# An antibody Fv against a TIGR02647 family protein

Target, a TIGR02647 family protein: MTFTFDMVAELNLLLKFPNKSLMQGLKIHNDAEPDVVAAAKRLFEKGIVTLPDGGYLTDLGHDLFEHAQVVKMALTHK

Starting heavy and light variable domains, each numbered sequentially: VH: QVQLVQSGAELKKPGSSVKVSCKASGYTFLHYAINWVKQAPGQGLEWIGRITPLLVVTHYNQDFKDKATLTVDKSTNTAYMELSSLRSEDTAVYYCARTDYHALADWGQGTLVTVSS VL: DIQMTQSPSTLSASVGDRVTITCKASENIKKNLSWYQQKPGKAPKLLIYGASTLFTGVPSRFSGSGSGTDFTLTISSLQPDDFATYYCGQKGIKTATFGQGTKVEVK

Modelled complex:
Amino acid sequence: MTFTFDMVAELNLLLKFPNKSLMQGLKIHNDAEPDVVAAAKRLFEKGIVTLPDGGYLTDLGHDLFEHAQVVKMALTHK
Amino acid sequence: QVQLVQSGAELKKPGSSVKVSCKASGYTFLHYAINWVKQAPGQGLEWIGRITPLLVVTHYNQDFKDKATLTVDKSTNTAYMELSSLRSEDTAVYYCARTDYHALADWGQGTLVTVSS
Amino acid sequence: DIQMTQSPSTLSASVGDRVTITCKASENIKKNLSWYQQKPGKAPKLLIYGASTLFTGVPSRFSGSGSGTDFTLTISSLQPDDFATYYCGQKGIKTATFGQGTKVEVK
């Protein structure tokens, strides 16, 4: 099984969230790319972020961010 | 409604271990972290650690890293905390609590663990 | 780790009094501050999160303010149900800490 387009959009959006401070978040405006707006909603429905238009990372979101960051770093090595 | 129901009180001898359960209902168990908190008699609240059930990722207070082990059973929506090498200073009420709103929003009723010889 | 210091440790008050409890964080935690109420033999319950947002079902006589390092819980008119111990707390990504508690008791 491979990463779907939707999963890739979710991973890309997840990695845009600030992860150094709980009180820093991200707002996805309704005029953003439709795929990004939909990815934000799916991250919210999965308990990864706090609001349908972004907000902050949850505890699950922070744990997942660390895993995703390691994968991205390994695949982009130079 | 979110509920966290903990196992009953325990009376233990020094050197033994205990496993406290926290059964969750009323929400999607896999999506929310479960925290554990110690309250010794007449004392304040002390955070032990937390676990994200979906990923089984744990974070511990350094003071409890060699004392507590957090696990989950996804099939029964239950979190567990095991305390090892029990000593008298481990006598306390232990709470489980669910993270929401960057806070401990929902709490179990507490489990008294008494360690005496 | 972030240290949370509450004051006072104990507070005597009467029904109808305005009660103020303060909490100081050892470093800037912005608005990442919660308040909890605990009665003897009961679990704590969340009152306020994000420094100032009332949790569901909490009476409007409770309010929170502050940001950065200095935070305040206020009960505008103390009711009999409000005699309890209050804790501030902050929950970080990998850690959490609580203040030592403030007992509000009958004068």

All structures and binding effects here were computed, and none has been tested by experiment.

## CDR-H2 and the target helix around D59

The first design changed L to T at heavy position 55 and G to L at light position 92, and was predicted to be a far weaker binder than the starting design. Heavy L55 had rested against target L60, D63 and L64, while light G92 only grazed target L22. The variant could not be placed reliably on the target. Threonine may have covered the leucines poorly, or the added leucine may have crowded CDR-L3; the pairing left the cause open. The starting sequence remained the working design.

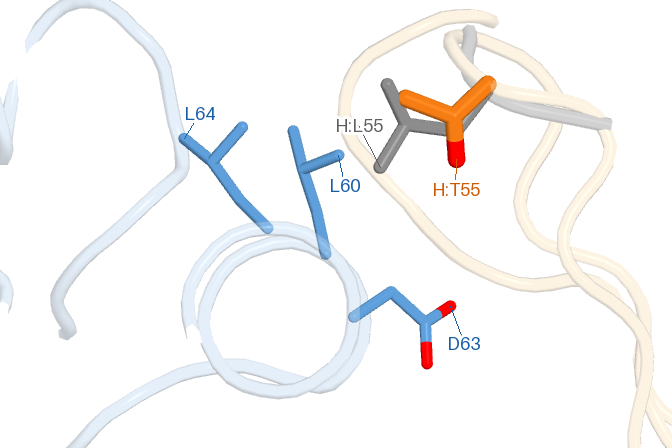
L to T at heavy position 55, overlaid on the earlier design's pose near target L60, D63 and L64, with the old side chain gray, the new one orange and the target blue. In every panel, a dashed line is a polar contact in that particular model; the description keeps to bonds found in a majority of the models.

For L to F at heavy position 30 with T to D at heavy position 52, the computed verdict was greatly reduced binding. Heavy L30 had been marginal, just reaching target L60, but heavy T52 had packed against target D59 and hydrogen-bonded to D63. No dependable complex emerged. Placing a carboxylate beside these aspartates plausibly caused repulsion, although the phenylalanine could also have contributed. Neither substitution was kept.

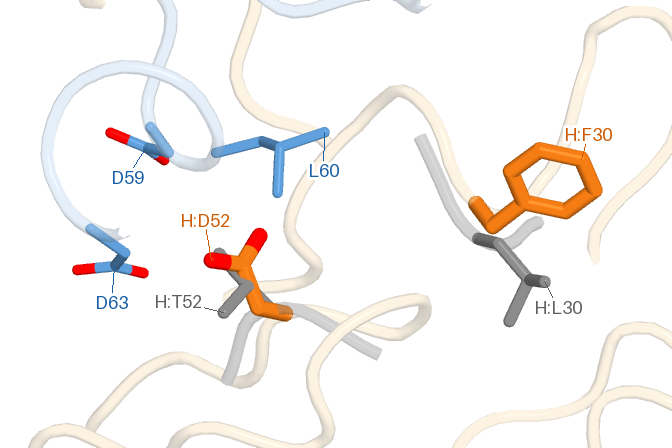
T to D at heavy position 52 and L to F at heavy position 30, with target D59, L60 and D63.

Combining R to H at heavy position 50, I to A at light position 29 and N to S at light position 32 made predicted binding much weaker. Heavy R50 had formed salt bridges with target D59 and D63, light N32 had touched target M23, and light I29 had no consistent contact. The binding mode became uncertain, and the design was dropped. Histidine is shorter than arginine and mostly neutral, making it the likeliest culprit, though it was not tested alone.

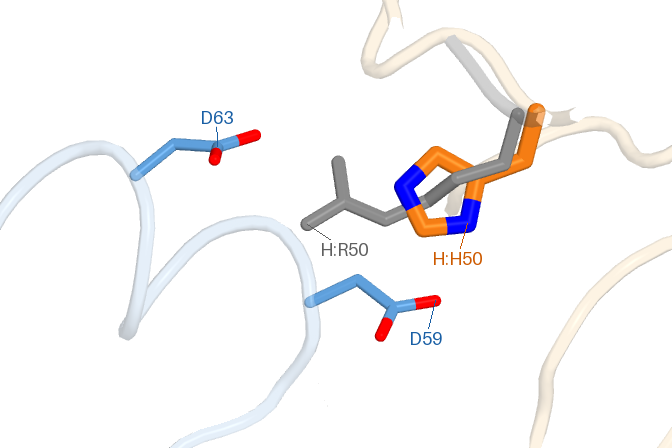
R to H at heavy position 50, with target D59 and D63.

## CDR-H3 and the charged contacts

With H to I at heavy position 102, the modeled binder performed like the working design. The histidine had lain against target L22 and Y56, and the isoleucine retained only Y56. This suggested that neither the imidazole ring nor its contact with L22 was essential. The working design stayed as it was.

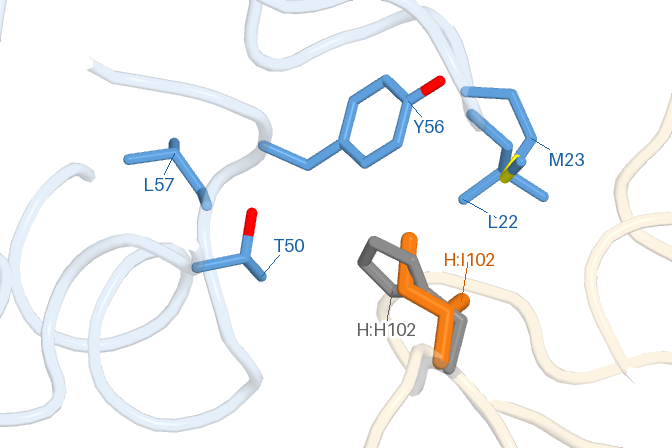
H to I at heavy position 102, with target L22, M23, T50, Y56 and L57.

When L to I at heavy position 30 and R to K at heavy position 50 were introduced, binding was predicted to weaken sharply. The model found no trustworthy arrangement to replace the hold of heavy R50 on target D59 and D63. Lysine keeps the charge but lacks the broad guanidinium group that can span neighboring carboxylates. Geometry therefore seemed to matter as well as charge, although the change to heavy L30, at the fringe of target L60, could not be excluded. Both were discarded.

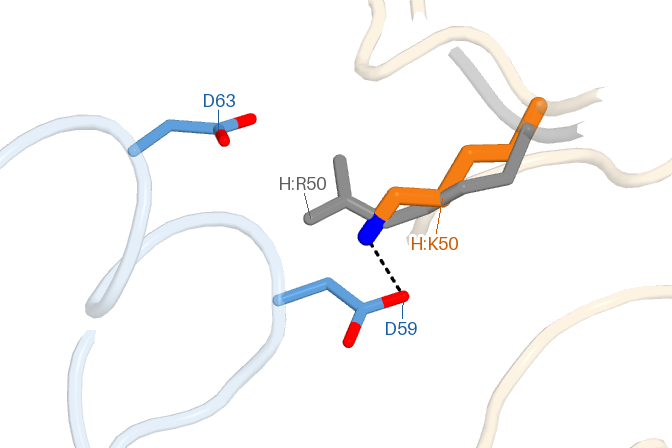
R to K at heavy position 50, with target D59 and D63.

The variant with T to D at heavy position 99 was computed to be a far weaker binder than the working design. The threonine had packed against target D59 and hydrogen-bonded to it, whereas the variant had no well-defined complex. This single substitution replaced a hydrogen-bond donor with a negative charge, which probably repelled D59. Threonine was retained.

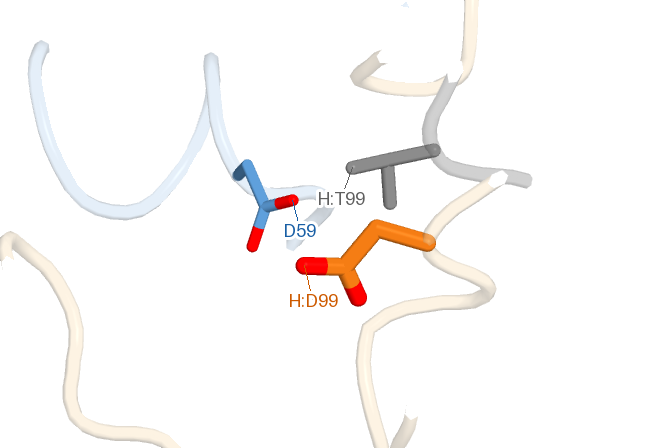
T to D at heavy position 99, with target D59.

The predicted verdict on H to D at heavy position 102 was essentially unchanged binding. Where histidine had met target L22 and Y56, aspartate met M23 and Y56, and light N32 lost its contact with M23. The new carboxylate also lay near target D59 without an evident net penalty. Position 102 thus appeared more permissive than heavy position 99, perhaps because it had no hydrogen bond with D59 to lose. The substitution was not adopted.

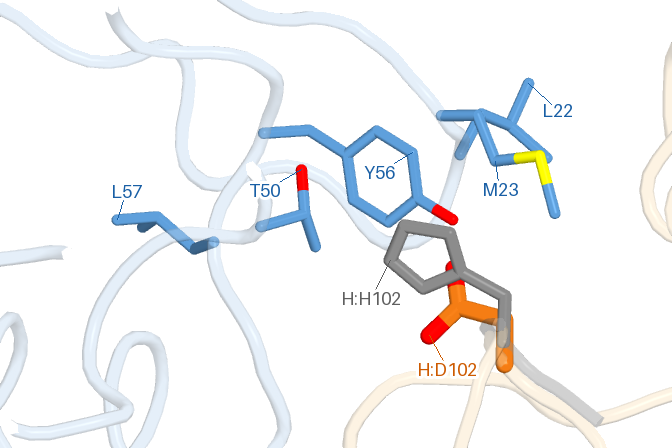
H to D at heavy position 102, with target L22, M23, T50, Y56 and L57.

## Heavy and light side chains facing target D59

Changing A to M at heavy position 33 and R to S at heavy position 50 made modeled binding much weaker. Both original residues had packed against target D59, with the arginine also pairing with the charges of D59 and D63. No reliable placement was found. Serine could not supply those salt bridges, and methionine may have been too bulky for the space alanine occupied. The pair was set aside.

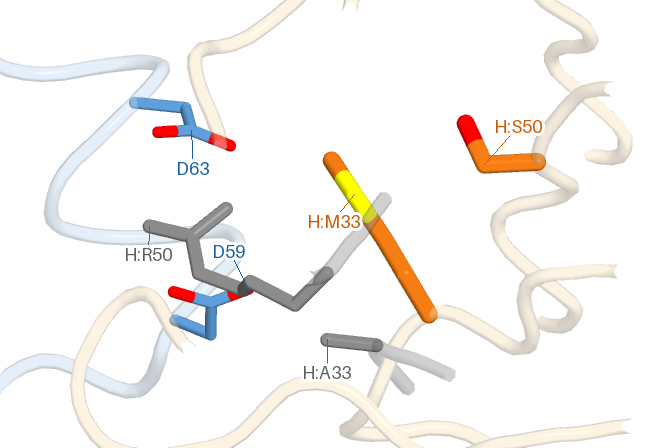
A to M at heavy position 33 and R to S at heavy position 50, with target D59 and D63.

Assessed alone, R to N at heavy position 50 gave a binder predicted to fall far below the working design. The salt bridges to target D59 and D63 gave way to an unresolved binding mode. This design isolated the importance of the arginine: a shorter, neutral amide apparently could not stand in for it, despite being able to donate hydrogen bonds. Heavy R50 stayed.

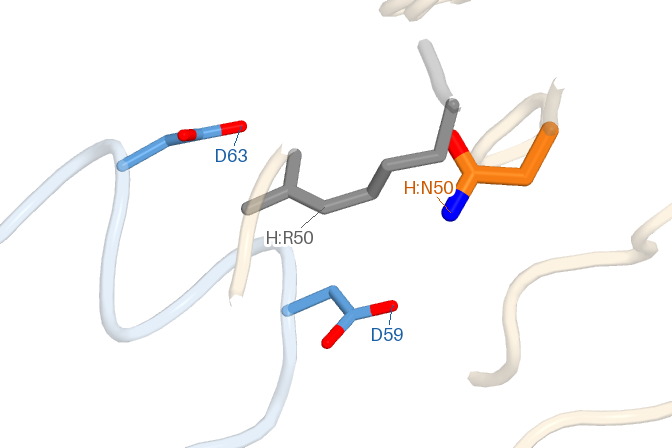
R to N at heavy position 50, with target D59 and D63.

Once K to S at light position 91 was introduced, binding was expected to weaken greatly. The lysine had reached from CDR-L3 to form a salt bridge with target D59, and without it the model could not settle on a complex. D59 evidently needed a positive partner from the light chain as well as the heavy, so the lysine was kept.

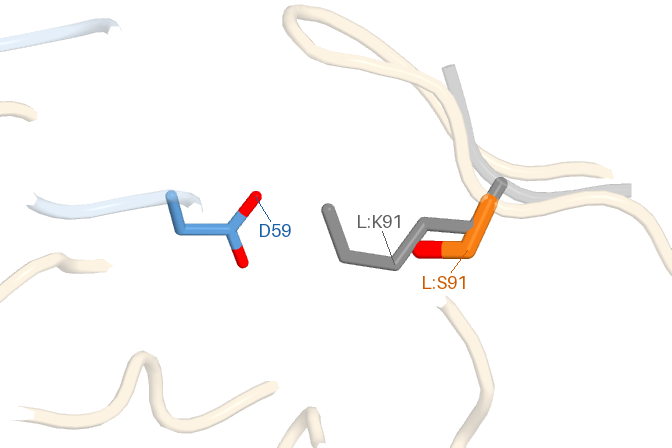
K to S at light position 91, overlaid on the earlier design's pose beside target D59.

## The target loop around M23 and the neighboring helix

As a variant of the working design, N to A at light position 32 was predicted to be a stronger binder. Both side chains packed against target M23, so the contacts alone did not explain the gain. A small methyl group may have suited the nonpolar methionine better than an amide that must shed water. This became the working design.

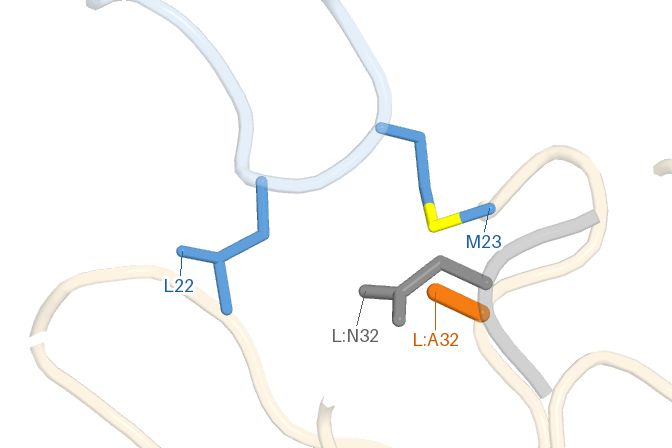
N to A at light position 32, with target L22 and M23.

For R to L at heavy position 50 with L to K at heavy position 54, the modeled verdict was severely reduced binding. In the current working design, heavy R50 had packed against target D59 and formed a salt bridge with D63, while heavy L54 lay on target L60. The variant had no credible docking arrangement. It put a hydrocarbon against acids and a charge against a leucine, and either mismatch could have been responsible. It was not carried forward.

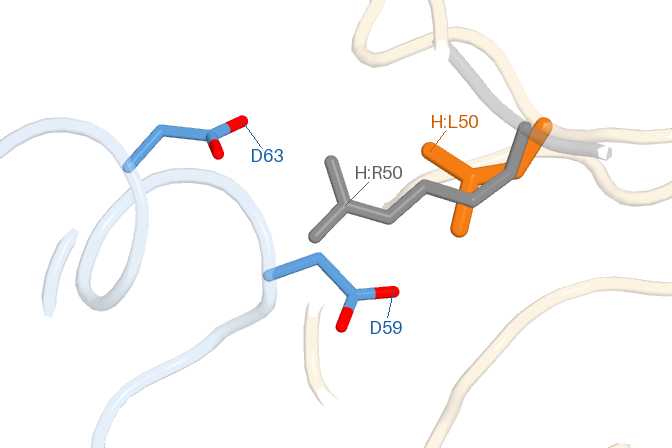
R to L at heavy position 50, with target D59 and D63.

Together, R to Y at heavy position 50, G to A at light position 92 and I to V at light position 93 made computed binding far weaker. Tyrosine still packed against target D59, but the salt bridge to D63 was gone, even as heavy H59 gained packing there. Light V93 kept target L22 and H62 but lost K20, and light A92, like the glycine, only brushed L22. The missing charge was a likely cause, consistent with the asparagine result, though the shorter valine may have added to the loss. None was kept.

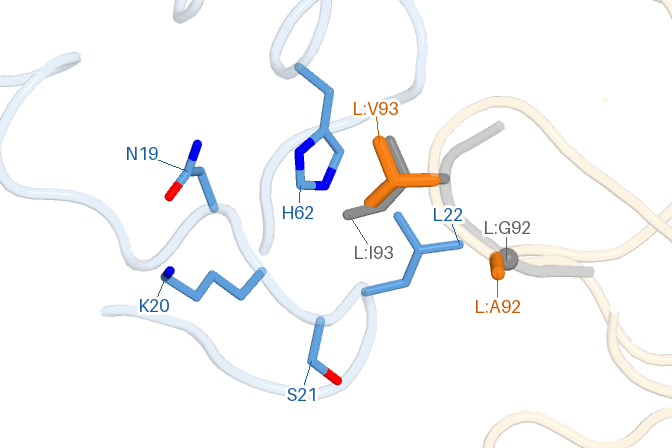
I to V at light position 93 and G to A at light position 92, with target N19, K20, S21, L22 and H62.

## The heavy-chain loops around target D59 and D63

With Y to S at heavy position 32 and V to T at heavy position 57, the binder was predicted to outperform the working design. Heavy position 32 made no persistent target contact before or after. Heavy V57 had packed against target D63, and the similarly shaped threonine preserved that packing while adding a hydrogen bond. The hydroxyl offered the simplest explanation, although an indirect effect of the serine remained possible. Both substitutions entered the working design.

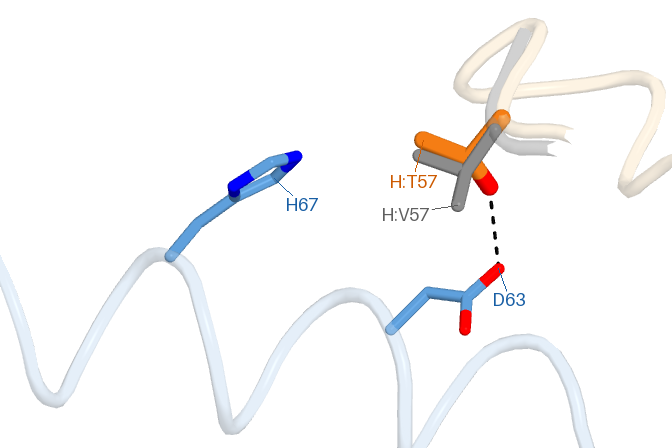
V to T at heavy position 57, with target D63 and H67.

When A to S at heavy position 33, H to I at heavy position 102 and F to H at light position 55 were introduced, binding was predicted to improve. Heavy S33 kept the alanine's packing against target D59 and added a hydrogen bond. Heavy I102 lay against target L22 and M23 instead of L22 and Y56, while heavy Y101 took up Y56 and hydrogen-bonded to the backbone of L22. Heavy T52 shifted its packing from target D59 to L60, and heavy T99 lost its packing on D59 but kept its hydrogen bond. Light position 55 had no stable target contact in either form. The serine was a plausible contributor, since the isoleucine alone had made little difference earlier, but no substitution could be credited individually. All three were kept.

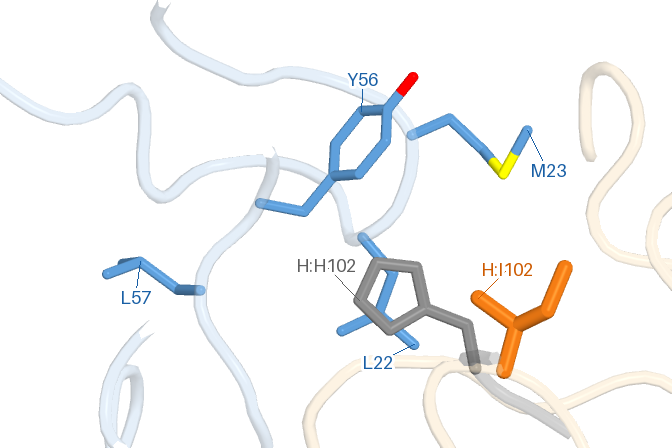
H to I at heavy position 102, with target L22, M23, Y56 and L57.

This was the best design overall, with a confidently modeled interface and predicted binding far stronger than at the start. It carried heavy S32, S33, T57 and I102, and light A32 and H55.

Final sequence: VH: QVQLVQSGAELKKPGSSVKVSCKASGYTFLHSSINWVKQAPGQGLEWIGRITPLLVTTHYNQDFKDKATLTVDKSTNTAYMELSSLRSEDTAVYYCARTDYIALADWGQGTLVTVSS VL: DIQMTQSPSTLSASVGDRVTITCKASENIKKALSWYQQKPGKAPKLLIYGASTLHTGVPSRFSGSGSGTDFTLTISSLQPDDFATYYCGQKGIKTATFGQGTKVEVK

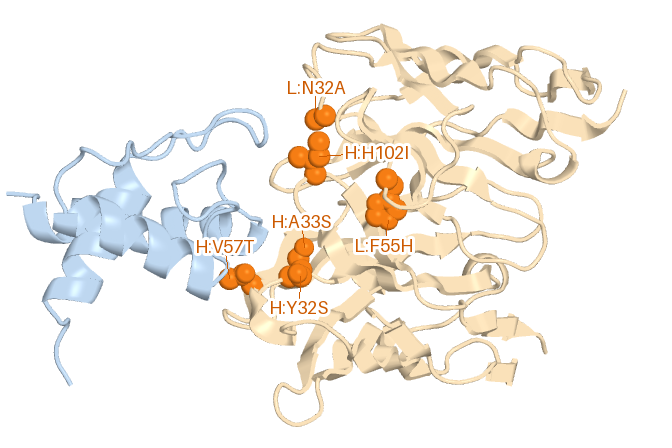
The whole final complex, with the target pale blue, the binder pale orange and side chains that differ from the start as orange spheres.

## What the target wanted from a binder

The predictions favored long, positive side chains at the target's acidic patch: heavy R50 against D59 and D63, and light K91 against D59. Around them, they favored small hydroxyl-bearing residues, with heavy S33 and T99 bonding to target D59, and heavy T52 and T57 to D63, which heavy H59 also engaged. The gains involving heavy S33 and T57 came only in combination with other substitutions.

Nonpolar side chains covered the flanks in the best model: heavy L54 and L55 on target L60, with L55 also reaching L64, and light A32 and I93 on the loop containing L22 and M23. Heavy Y101 met target Y56, while heavy position 102 tolerated varied chemistry. Heavy H31 against target K46 and G47, and light K94 paired with target E66, were present but never varied.

The predictions argued against replacing heavy R50, probably even with lysine, against removing the charge of light K91, and against an acid at heavy position 99 or, less certainly, heavy position 52.